Designing a minibinder against a Mycolicibacterium DUF3303 protein

The surface that the binder covers on this DUF3303 domain-containing protein from Mycolicibacterium runs along one face of a helix and onto an adjoining loop and strand. It is charged at one end and rich in aromatic side chains at the other. The binder is a helical protein of 94 residues. Nothing here is measured: structures and outcomes alike are computed.

Target sequence: MKYLVSWTYRLTGSAQENEASLRRGLAVYSKWTLPETTTYHQFLARLDGSGGAAVIETDNPADITETAGKFAFMLDYQVVPVVDIADGIQAMIAGIDFLESVP

Starting binder sequence: MSEEERENQEIAMEAAERLAEIADETEDAGIRLLLLQSAVSIAMVARMIGMSLDQLERYLRGLAEIIRSLGHPEVAEKVEELIEKARERARRSH

Backbone model:
């Protein structure tokens, strides 16, 4: 199943606090490995430099929560389940057809 | 993941750690943050999608050019040295 994941940096503290958060983030990445069940389809940077987004695919969405926990001190995460737009349109049409079939 | 991809990831992670060390030696707060953000960016890309040695070199060269344009050529030289260290480590692994 596909998920739209976005994150923003929470670097709103003093310079010292922001530097400490970045160093801690580097330490986390030094030990982090991508879960074998996760595929990245898109990996995007926000033009304002405040964060990024990815379209990922996994059969184990708990991996997303685990990753969010590892970076929670530095990143605010948002996770939205998504489907390809063609599939979304067909599902919407099926729902409308059902609604219209109710007397 | 291939053995070469694993080695390239470790080389990129070492470069990121060395950027943080350069930040420790840098008094200018803006340059310190730029170096630390660059270190995190390298680490993120290396761990999430992989980073080839060519990509790492281009990133470090671009970073050094930015730092030099901001008036810190001594820091830029330290960053450029990381390129040679990465190449040397890659040769020893093969």
């Amino acid at each position: 199943m596909k998920y739209l994941v976005s994150w923003t940096y929470r670097l709103t503290g003093s310079a010292q606090e922001n530097e400490a958060s970045l160093r801690r983030g580097l330490a986390v990445y030094s030990k982090w490995t991508l879960p074998e069940t996760t595929t990245y389809h898109q990996f995007l940077a926000r033009l304002d430099g405040s964060g990024g987004a990815a379209v990922i695919e996994t059969d184990n969405p708990a991996d997303i929560t685990e990753t969010a926990g590892k970076f929670a001190f530095m990143l605010d995460y948002q996770v939205v389940p998504v489907v390809d737009i063609a599939d979304g349109i067909q599902a919407m049409i099926a729902g409308i057809d059902f609604l219209e079939s109710v007397p | 993941m291939s053995e070469e991809e694993r080695e390239n990831q470790e080389i990129a992670m070492e470069a990121a750690e060395r950027l943080a060390e350069i930040a420790d030696e840098t008094e200018d707060a803006g340059i310190r943050l730029l170096l630390l953000q660059s270190a995190v960016s390298i680490a993120m890309v290396a761990r999430m999608i992989g980073m080839s040695l060519d990509q790492l070199e281009r990133y470090l060269r671009g970073l050094a050019e930015i730092i030099r344009s901001l008036g810190h050529p001594e820091v830029a030289e330290k960053v450029e040295e990381l390129i040679e260290k990465a190449r040397e480590r890659a040769r020893r692994s093969h």

The binder's second helix supplies most of the starting contacts, with its first helix alongside. Each step makes replacements in the current lead, initially the starting binder, and is compared with it.

Step 1. Leu36Glu and Arg47Tyr both fall in the second helix. Leu36 rests against target Glu19, Leu22 and Arg23, while Arg47 lies along target Tyr29, Ser30 and Trp32 and hydrogen-bonds to their backbone. The variant is predicted to bind much worse and has no reliable docked structure. Glutamate probably suits the greasy target Leu22 poorly, and a rigid tyrosine may not reach the backbone as arginine does.

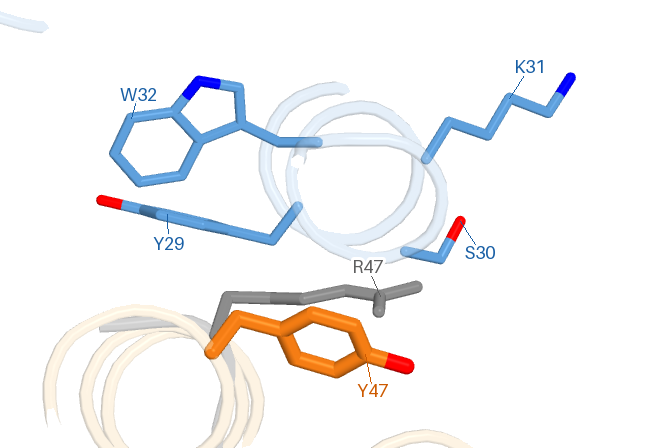
Arg47Tyr beside target Tyr29, Ser30, Lys31 and Trp32, with the old side chain gray, the new one orange and the target's residues blue. Only one of the repeated predictions is pictured each time, with dashes for its possible hydrogen bonds; the text goes by what most predictions agree on, which may be fewer bonds.

Step 2. Ala20Gln lengthens a first-helix residue that grazes target Arg23 and Leu26, and Leu36Tyr puts a ring where leucine meets target Glu19, Leu22 and Arg23. Predicted affinity is essentially unchanged. Gln20 makes fuller contact with both neighbors, Tyr36 keeps the leucine's partners, and binder Arg32 is no longer close to the like-charged target Arg23. This patch seems to accept larger uncharged side chains without rewarding them, and the starting binder stays in the lead.

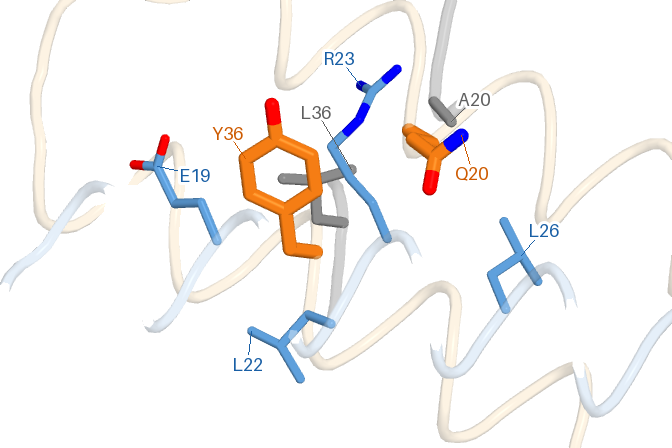
Leu36Tyr and Ala20Gln with target Glu19, Leu22, Arg23 and Leu26.

Step 3. Ala16Thr, Asp24Val and Val40Ile come together. Ala16 just reaches target Leu26, Asp24 forms a salt bridge with target Arg23, and Val40 sits against target Leu22, Leu26 and Tyr29. The set is predicted to impair binding, and the binder's placement becomes uncertain. Valine cannot keep the salt bridge, and isoleucine may crowd a central position, but the effects cannot be separated.

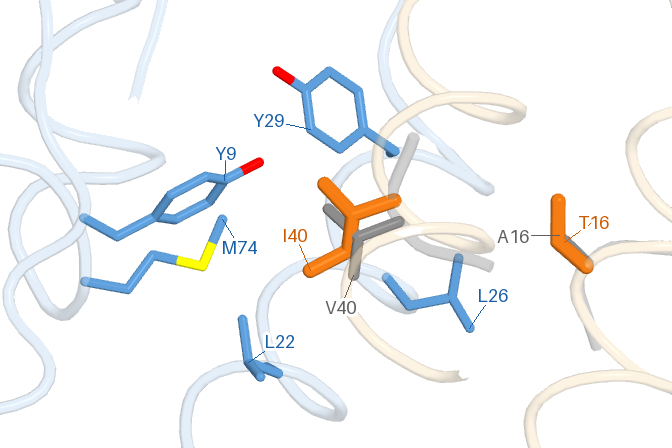
Val40Ile and Ala16Thr with target Tyr9, Leu22, Leu26, Tyr29 and Met74.

Step 4. Glu17Asp shortens a residue in light contact with target Leu26 and Ser30, and Ala43Leu enlarges one that abuts target Tyr29. Predicted affinity decreases, with no dependable model of the complex. An alanine already touching an aromatic ring may leave no room for leucine, and aspartate tends to weaken a helix.

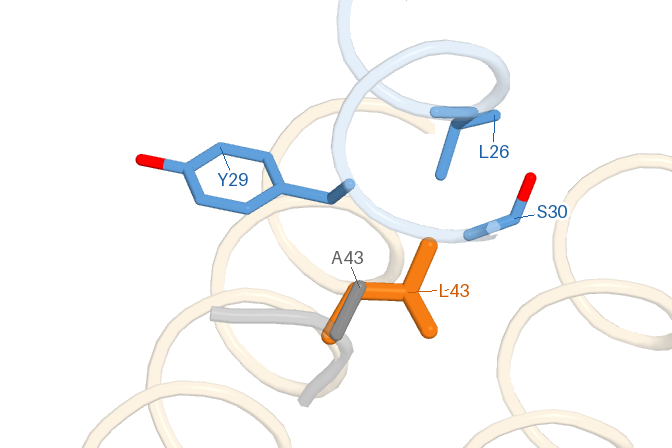
Ala43Leu near target Leu26, Tyr29 and Ser30.

Step 5. Ala39Leu adds bulk where the binder brushes target Leu26. Arg47Gly removes the side chain that hydrogen-bonds to the backbone of target Tyr29, Ser30 and Trp32. The pair is computed to be unfavorable and gives no trustworthy binding mode. Glycine cannot supply those bonds and makes a helix more flexible, which may explain the loss, although crowding by Leu39 is also possible.

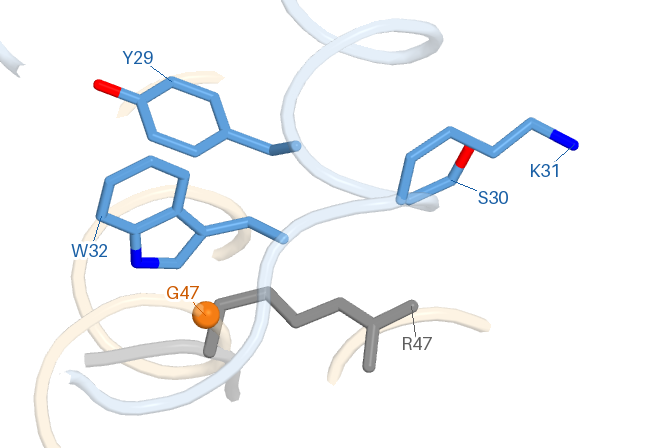
Arg47Gly with target Tyr29, Ser30, Lys31 and Trp32.

Step 6. Arg32His alters the salt-bridge partner of target Glu19, which also sits near target Arg23. Met44Trp alters a residue lying against target Tyr29 and Phe43. This design is predicted to bind worse, and its position on the target is unresolved. Histidine is short and mostly neutral, so it probably loses the bridge, while tryptophan may not fit where a flexible methionine does.

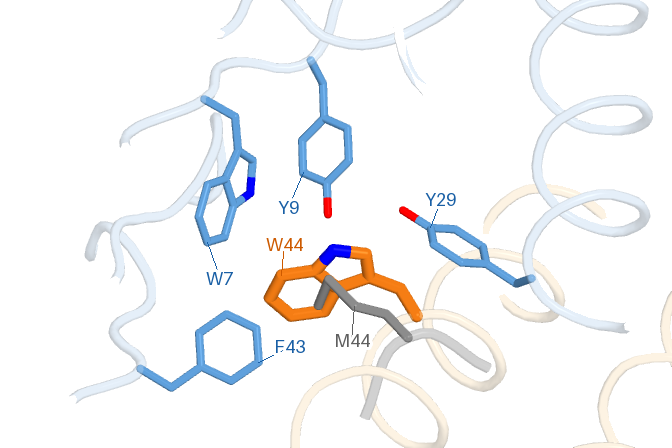
Met44Trp among target Trp7, Tyr9, Tyr29 and Phe43.

Step 7. The replacements are Met13Leu, Ala23Val and Met48Leu. Met13 contacts target Ser30, Ala23 skims target Arg23, and Met48 nestles among target Trp32, Tyr40 and Phe43. Predicted affinity stays about level, and the set is not kept. Leu48 retains its aromatic neighbors, Val23 remains peripheral, Leu13 draws back from target Ser30, and binder Ala43 loses contact with target Tyr29. These nonpolar exchanges apparently leave the interface chemistry much as it was.

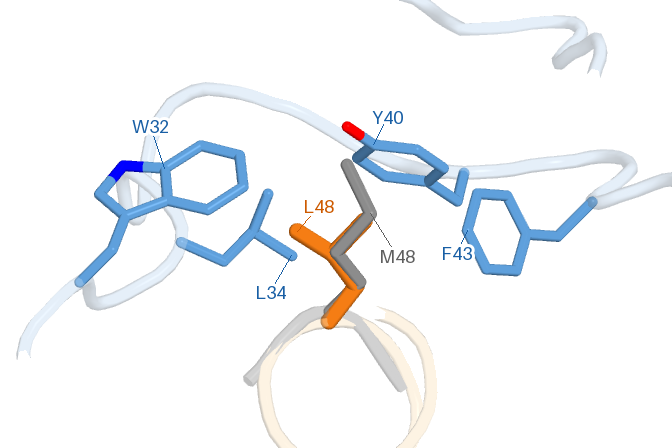
Met48Leu with target Trp32, Leu34, Tyr40 and Phe43.

Step 8. Gln37Asn shortens a side chain touching target Leu22, and Met48His places a polar ring among target Trp32, Tyr40 and Phe43. Together they are predicted to improve binding, and the variant becomes the current lead. His48 keeps those neighbors, gains target Tyr29, and hydrogen-bonds to target Tyr29 and Tyr40. Asn37 only grazes target Leu22, and binder Val40 slips off target Tyr29. Histidine is the likelier contributor, since it can both lie against aromatic rings and bond with tyrosines, but it is not tested alone.

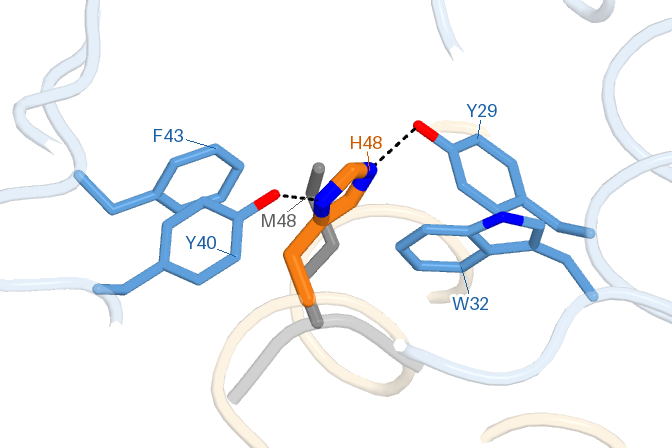
Met48His with target Tyr29, Trp32, Tyr40 and Phe43.

Step 9. Met13Leu changes a residue that now touches target Tyr29 and Ser30. His48Leu changes the hydrogen-bond partner of target Tyr29 and Tyr40. Predicted affinity is much lower, and no reliable complex emerges. Both leucines are tolerated in step 7, but there the comparison is with methionine at position 48. Here leucine gives up the histidine's hydrogen bonds, a plausible source of the loss.

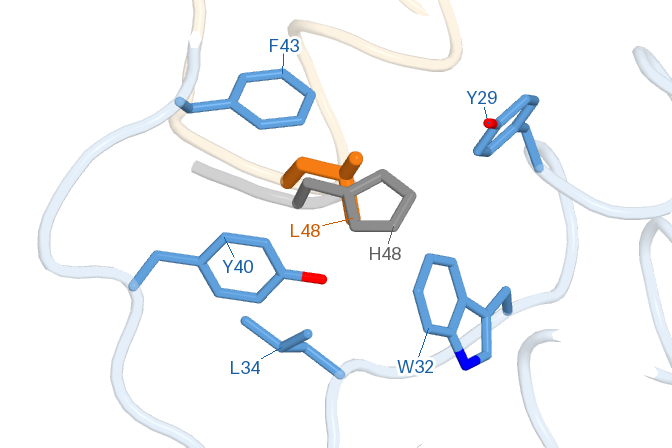
His48Leu with target Tyr29, Trp32, Leu34, Tyr40 and Phe43.

Step 10. Arg47Lys is paired with Ile49Pro. In the current lead, Arg47 bonds to the backbone of target Tyr29 and Ser30 and leans on target Tyr29 and Trp32, while Ile49 covers target Tyr40 and Phe43. The result is predicted to bind worse. Lys47 still finds backbone, at target Tyr29 and Trp32, but Pro49 leaves the aromatic rings and merely brushes target Leu34. Target Tyr29 regains binder Val40 but loses Met13 and His48, including the histidine's hydrogen bond. Proline may distort the end of the helix and displace the neighboring histidine.

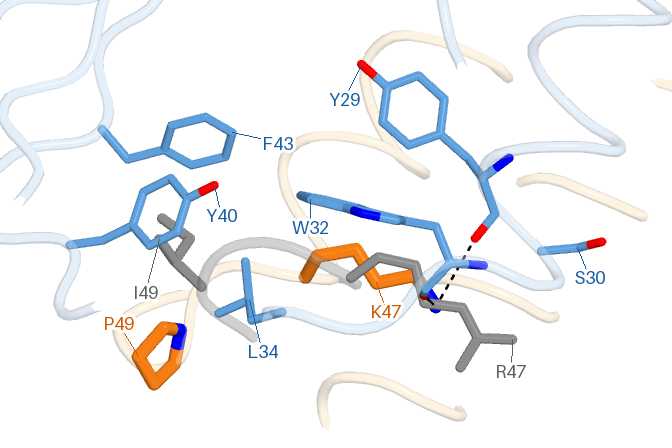
Arg47Lys and Ile49Pro with target Tyr29, Ser30, Trp32, Leu34, Tyr40 and Phe43.

Step 11. Met13Arg introduces a charge beside target Tyr29 and Ser30, and Ala39Met lengthens a residue now resting on target Leu26. Predicted affinity decreases sharply, leaving no credible docked arrangement. As in step 5, a larger residue at position 39 may hold the helices apart, though the arginine could also be responsible.

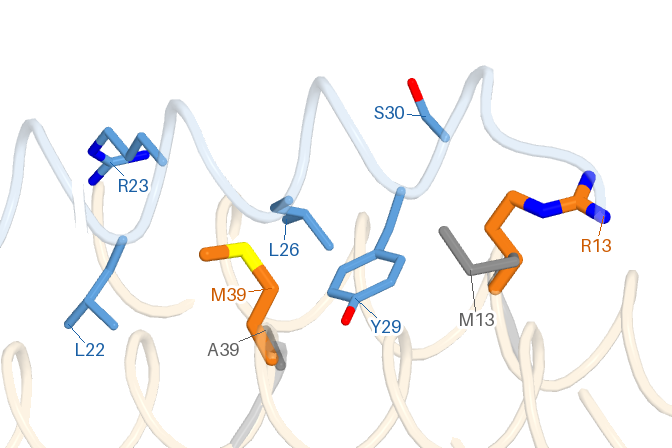
Met13Arg and Ala39Met, laid onto the earlier design's pose, with target Leu22, Arg23, Leu26, Tyr29 and Ser30.

Step 12. Gln9Glu and Ser41Asn affect residues with no lasting target contact, and Arg47Lys again affects the residue bonded to the backbone of target Tyr29 and Ser30. The combination is computed to be favorable and becomes the current lead. Asn41 hydrogen-bonds to target Tyr9, Lys47 lies along target Tyr29 and Trp32 and bonds to the latter's backbone, and Glu9 makes no steady contact. Binder Val40 gains target Tyr9 and Met74, and Met44 gains target Trp7, while Met13 leaves target Tyr29. The gain plausibly comes from this wider footprint. Lysine's presence here also points to proline as the problem in step 10.

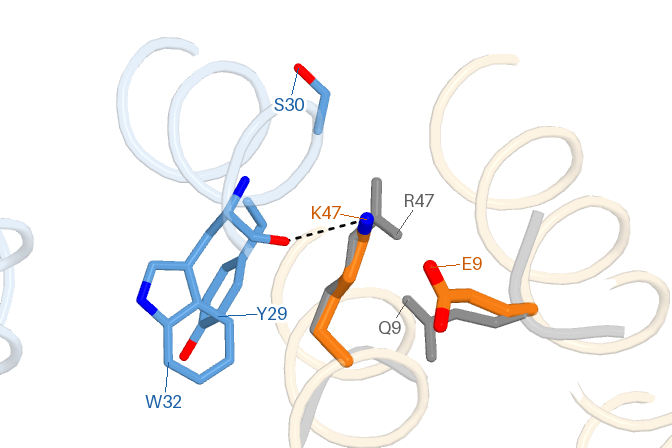
Arg47Lys and Gln9Glu with target Tyr29, Ser30 and Trp32.

Step 13. Arg32Glu reverses the charge that pairs with target Glu19, and Met44Phe puts a ring where methionine meets target Trp7, Tyr29 and Phe43. These are predicted to impair binding severely, and the binder has no well-defined placement. Glu32 would probably repel target Glu19, and phenylalanine, like tryptophan earlier, may be too rigid for position 44.

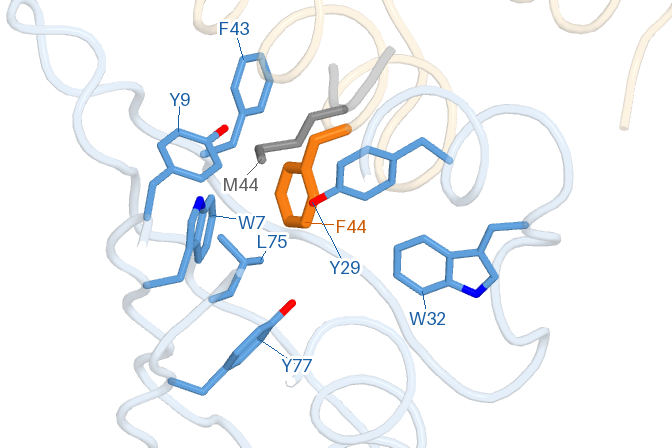
Met44Phe surrounded by target Trp7, Tyr9, Tyr29, Trp32, Phe43, Leu75 and Tyr77.

Step 14. Glu17Asp, Ala39Ile and Val40Phe are combined. Glu17 and Ala39 lightly touch target Leu26, and Val40 fits against target Tyr9, Leu22 and Met74. The variant is predicted to bind far worse and yields no dependable structure of the complex. Added bulk at adjacent central positions probably prevents close approach, consistent with the earlier enlargements at 39 and 40.

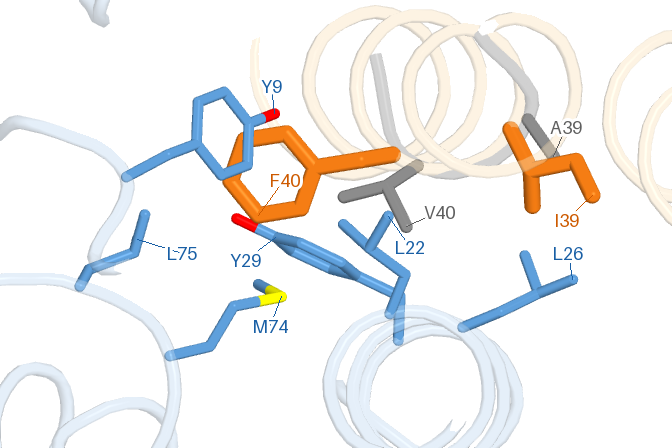
Val40Phe and Ala39Ile, laid onto the earlier design's pose, with target Tyr9, Leu22, Leu26, Tyr29, Met74 and Leu75.

Step 15. Arg32Ile, Lys47His and His48Leu each alter a polar contact: the salt bridge to target Glu19, the bond to the backbone of target Trp32, and the bonds to target Tyr29 and Tyr40, respectively. Predicted affinity is far lower, and the binding mode is uncertain. Isoleucine and leucine cannot make such interactions, and histidine may be too short to stand in for lysine. The losses probably accumulate.

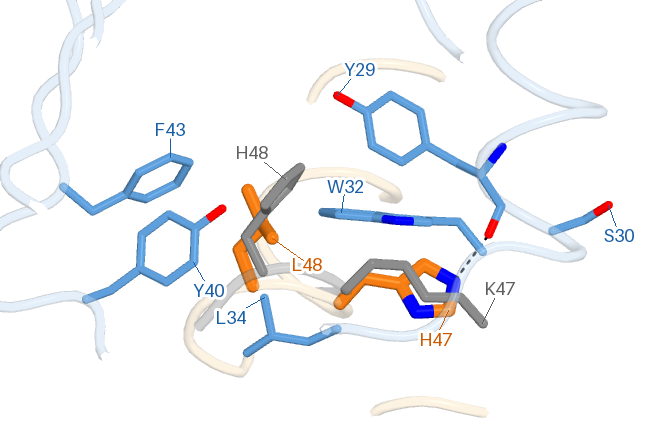
His48Leu and Lys47His with target Tyr29, Ser30, Trp32, Leu34, Tyr40 and Phe43.

Step 16. Leu33Asn makes a neighbor of target Leu22 polar, and His48Phe exchanges the ring bonded to target Tyr29 and Tyr40 for a nonpolar one. The pair is computed to be strongly unfavorable. Phe48 keeps all the aromatic neighbors but no hydrogen bonds, and Asn33 only skims target Asn18 and Leu22. Binder Val40 shifts from target Tyr9 and Met74 to Tyr29, Lys47 gains target Ser30, and Arg32 moves away from target Arg23. Ring contact alone seems insufficient at position 48, although weaker coverage of target Leu22 may share the blame.

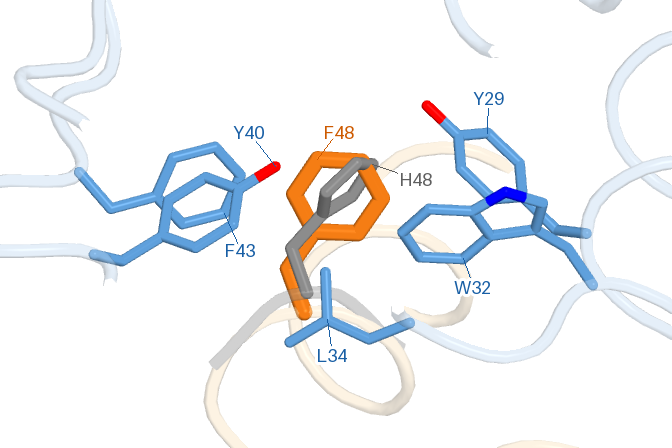
His48Phe with target Tyr29, Trp32, Leu34, Tyr40 and Phe43.

Step 17. Glu17Phe and Val45Tyr introduce aromatic residues where the old side chains only graze target Leu26 and Phe43, respectively. Predicted affinity increases, and both pass into the current lead. Phe17 now lies against target Leu26 and Ser30, and Tyr45 against target Phe43. These flanking positions apparently have room for rings that cover exposed nonpolar surface, though their separate contributions are unknown.

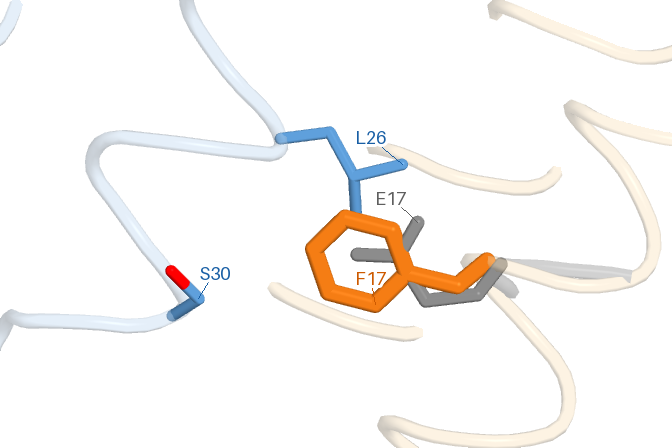
Glu17Phe beside target Leu26 and Ser30.

Step 18. Phe17His, Leu36Met and Ala43Arg are made together. Phe17 covers target Leu26 and Ser30, Leu36 meets target Glu19, Leu22 and Arg23, and Ala43 abuts target Tyr29. The design is predicted to bind much worse, with no reliable placement on the target. Since position 36 accepts tyrosine in step 2, likelier causes are crowding by Arg43 and the more polar ring at 17.

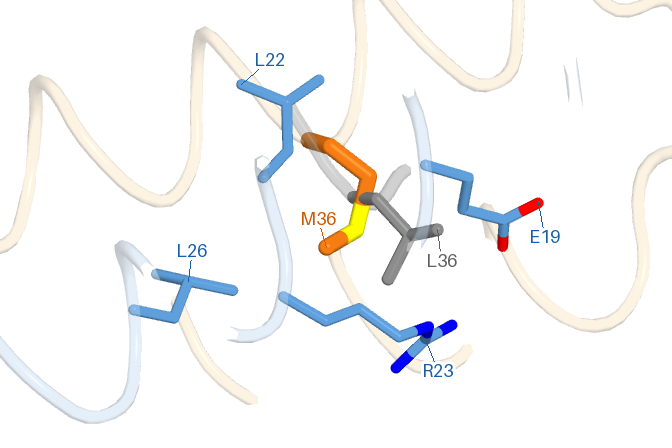
Leu36Met with target Glu19, Leu22, Arg23 and Leu26.

Step 19. Asp54Glu and Leu70Arg lie in the third helix, where neither original residue keeps contact with the target. Predicted affinity shows no real change. The new residues also make no steady target contact, which probably explains the indifference, and they are not carried forward.

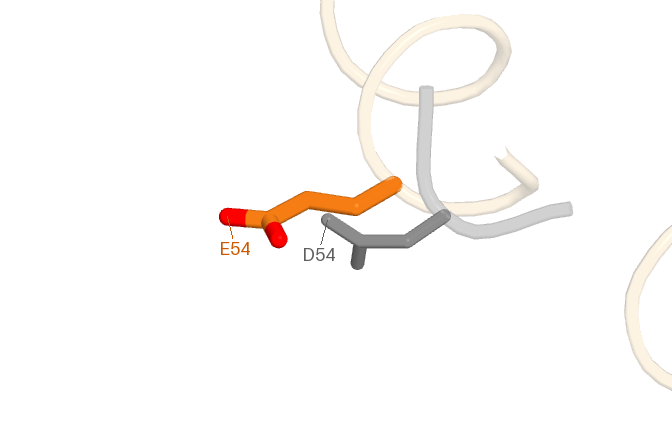
Asp54Glu, with no target residue close enough to be drawn.

The best design is the one from step 17, carrying Gln9Glu, Glu17Phe, Gln37Asn, Ser41Asn, Val45Tyr, Arg47Lys and Met48His. It is predicted to bind far better than the starting binder, and its interface is modelled with confidence.

Final binder sequence: MSEEERENEEIAMEAAFRLAEIADETEDAGIRLLLLNSAVNIAMYAKHIGMSLDQLERYLRGLAEIIRSLGHPEVAEKVEELIEKARERARRSH

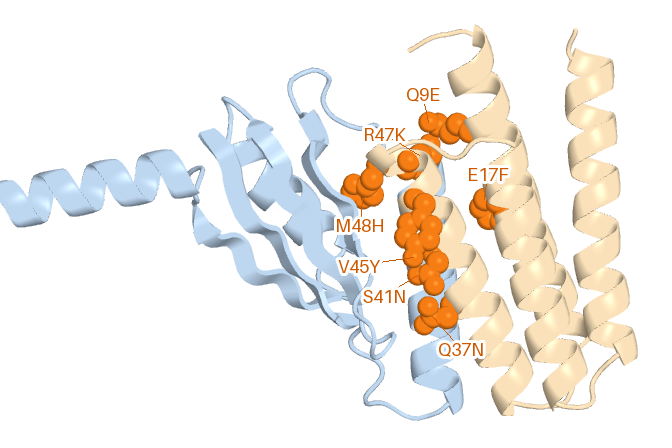
The whole final complex, with the target pale blue, the binder pale orange and the side chains that differ from the start as orange spheres.

Because replacements come in groups, the preferences at individual positions remain inferences. At the aromatic end of the site, the predictions favor close packing combined with hydrogen bonds: binder His48 for target Tyr29 and Tyr40, Asn41 for target Tyr9, and a long, flexible lysine or arginine at 47 for the backbone around target Trp32. Flexible Met44 and nonpolar Ile49 complete this region. At the charged end, they favor binder Arg32 and Asp24 opposite target Glu19 and Arg23, with Leu33 and Leu36 covering target Leu22.

In the center, the predictions favor small side chains, namely alanine at binder positions 39 and 43 and valine at 40, while rings suit the flanks, with Phe17 over target Leu26 and Tyr45 over target Phe43. They argue against extra bulk at binder positions 39, 40, 43 and 44, an acid at 32 or 36, proline at 49, and any replacement that gives up the hydrogen bonds at 47 or 48.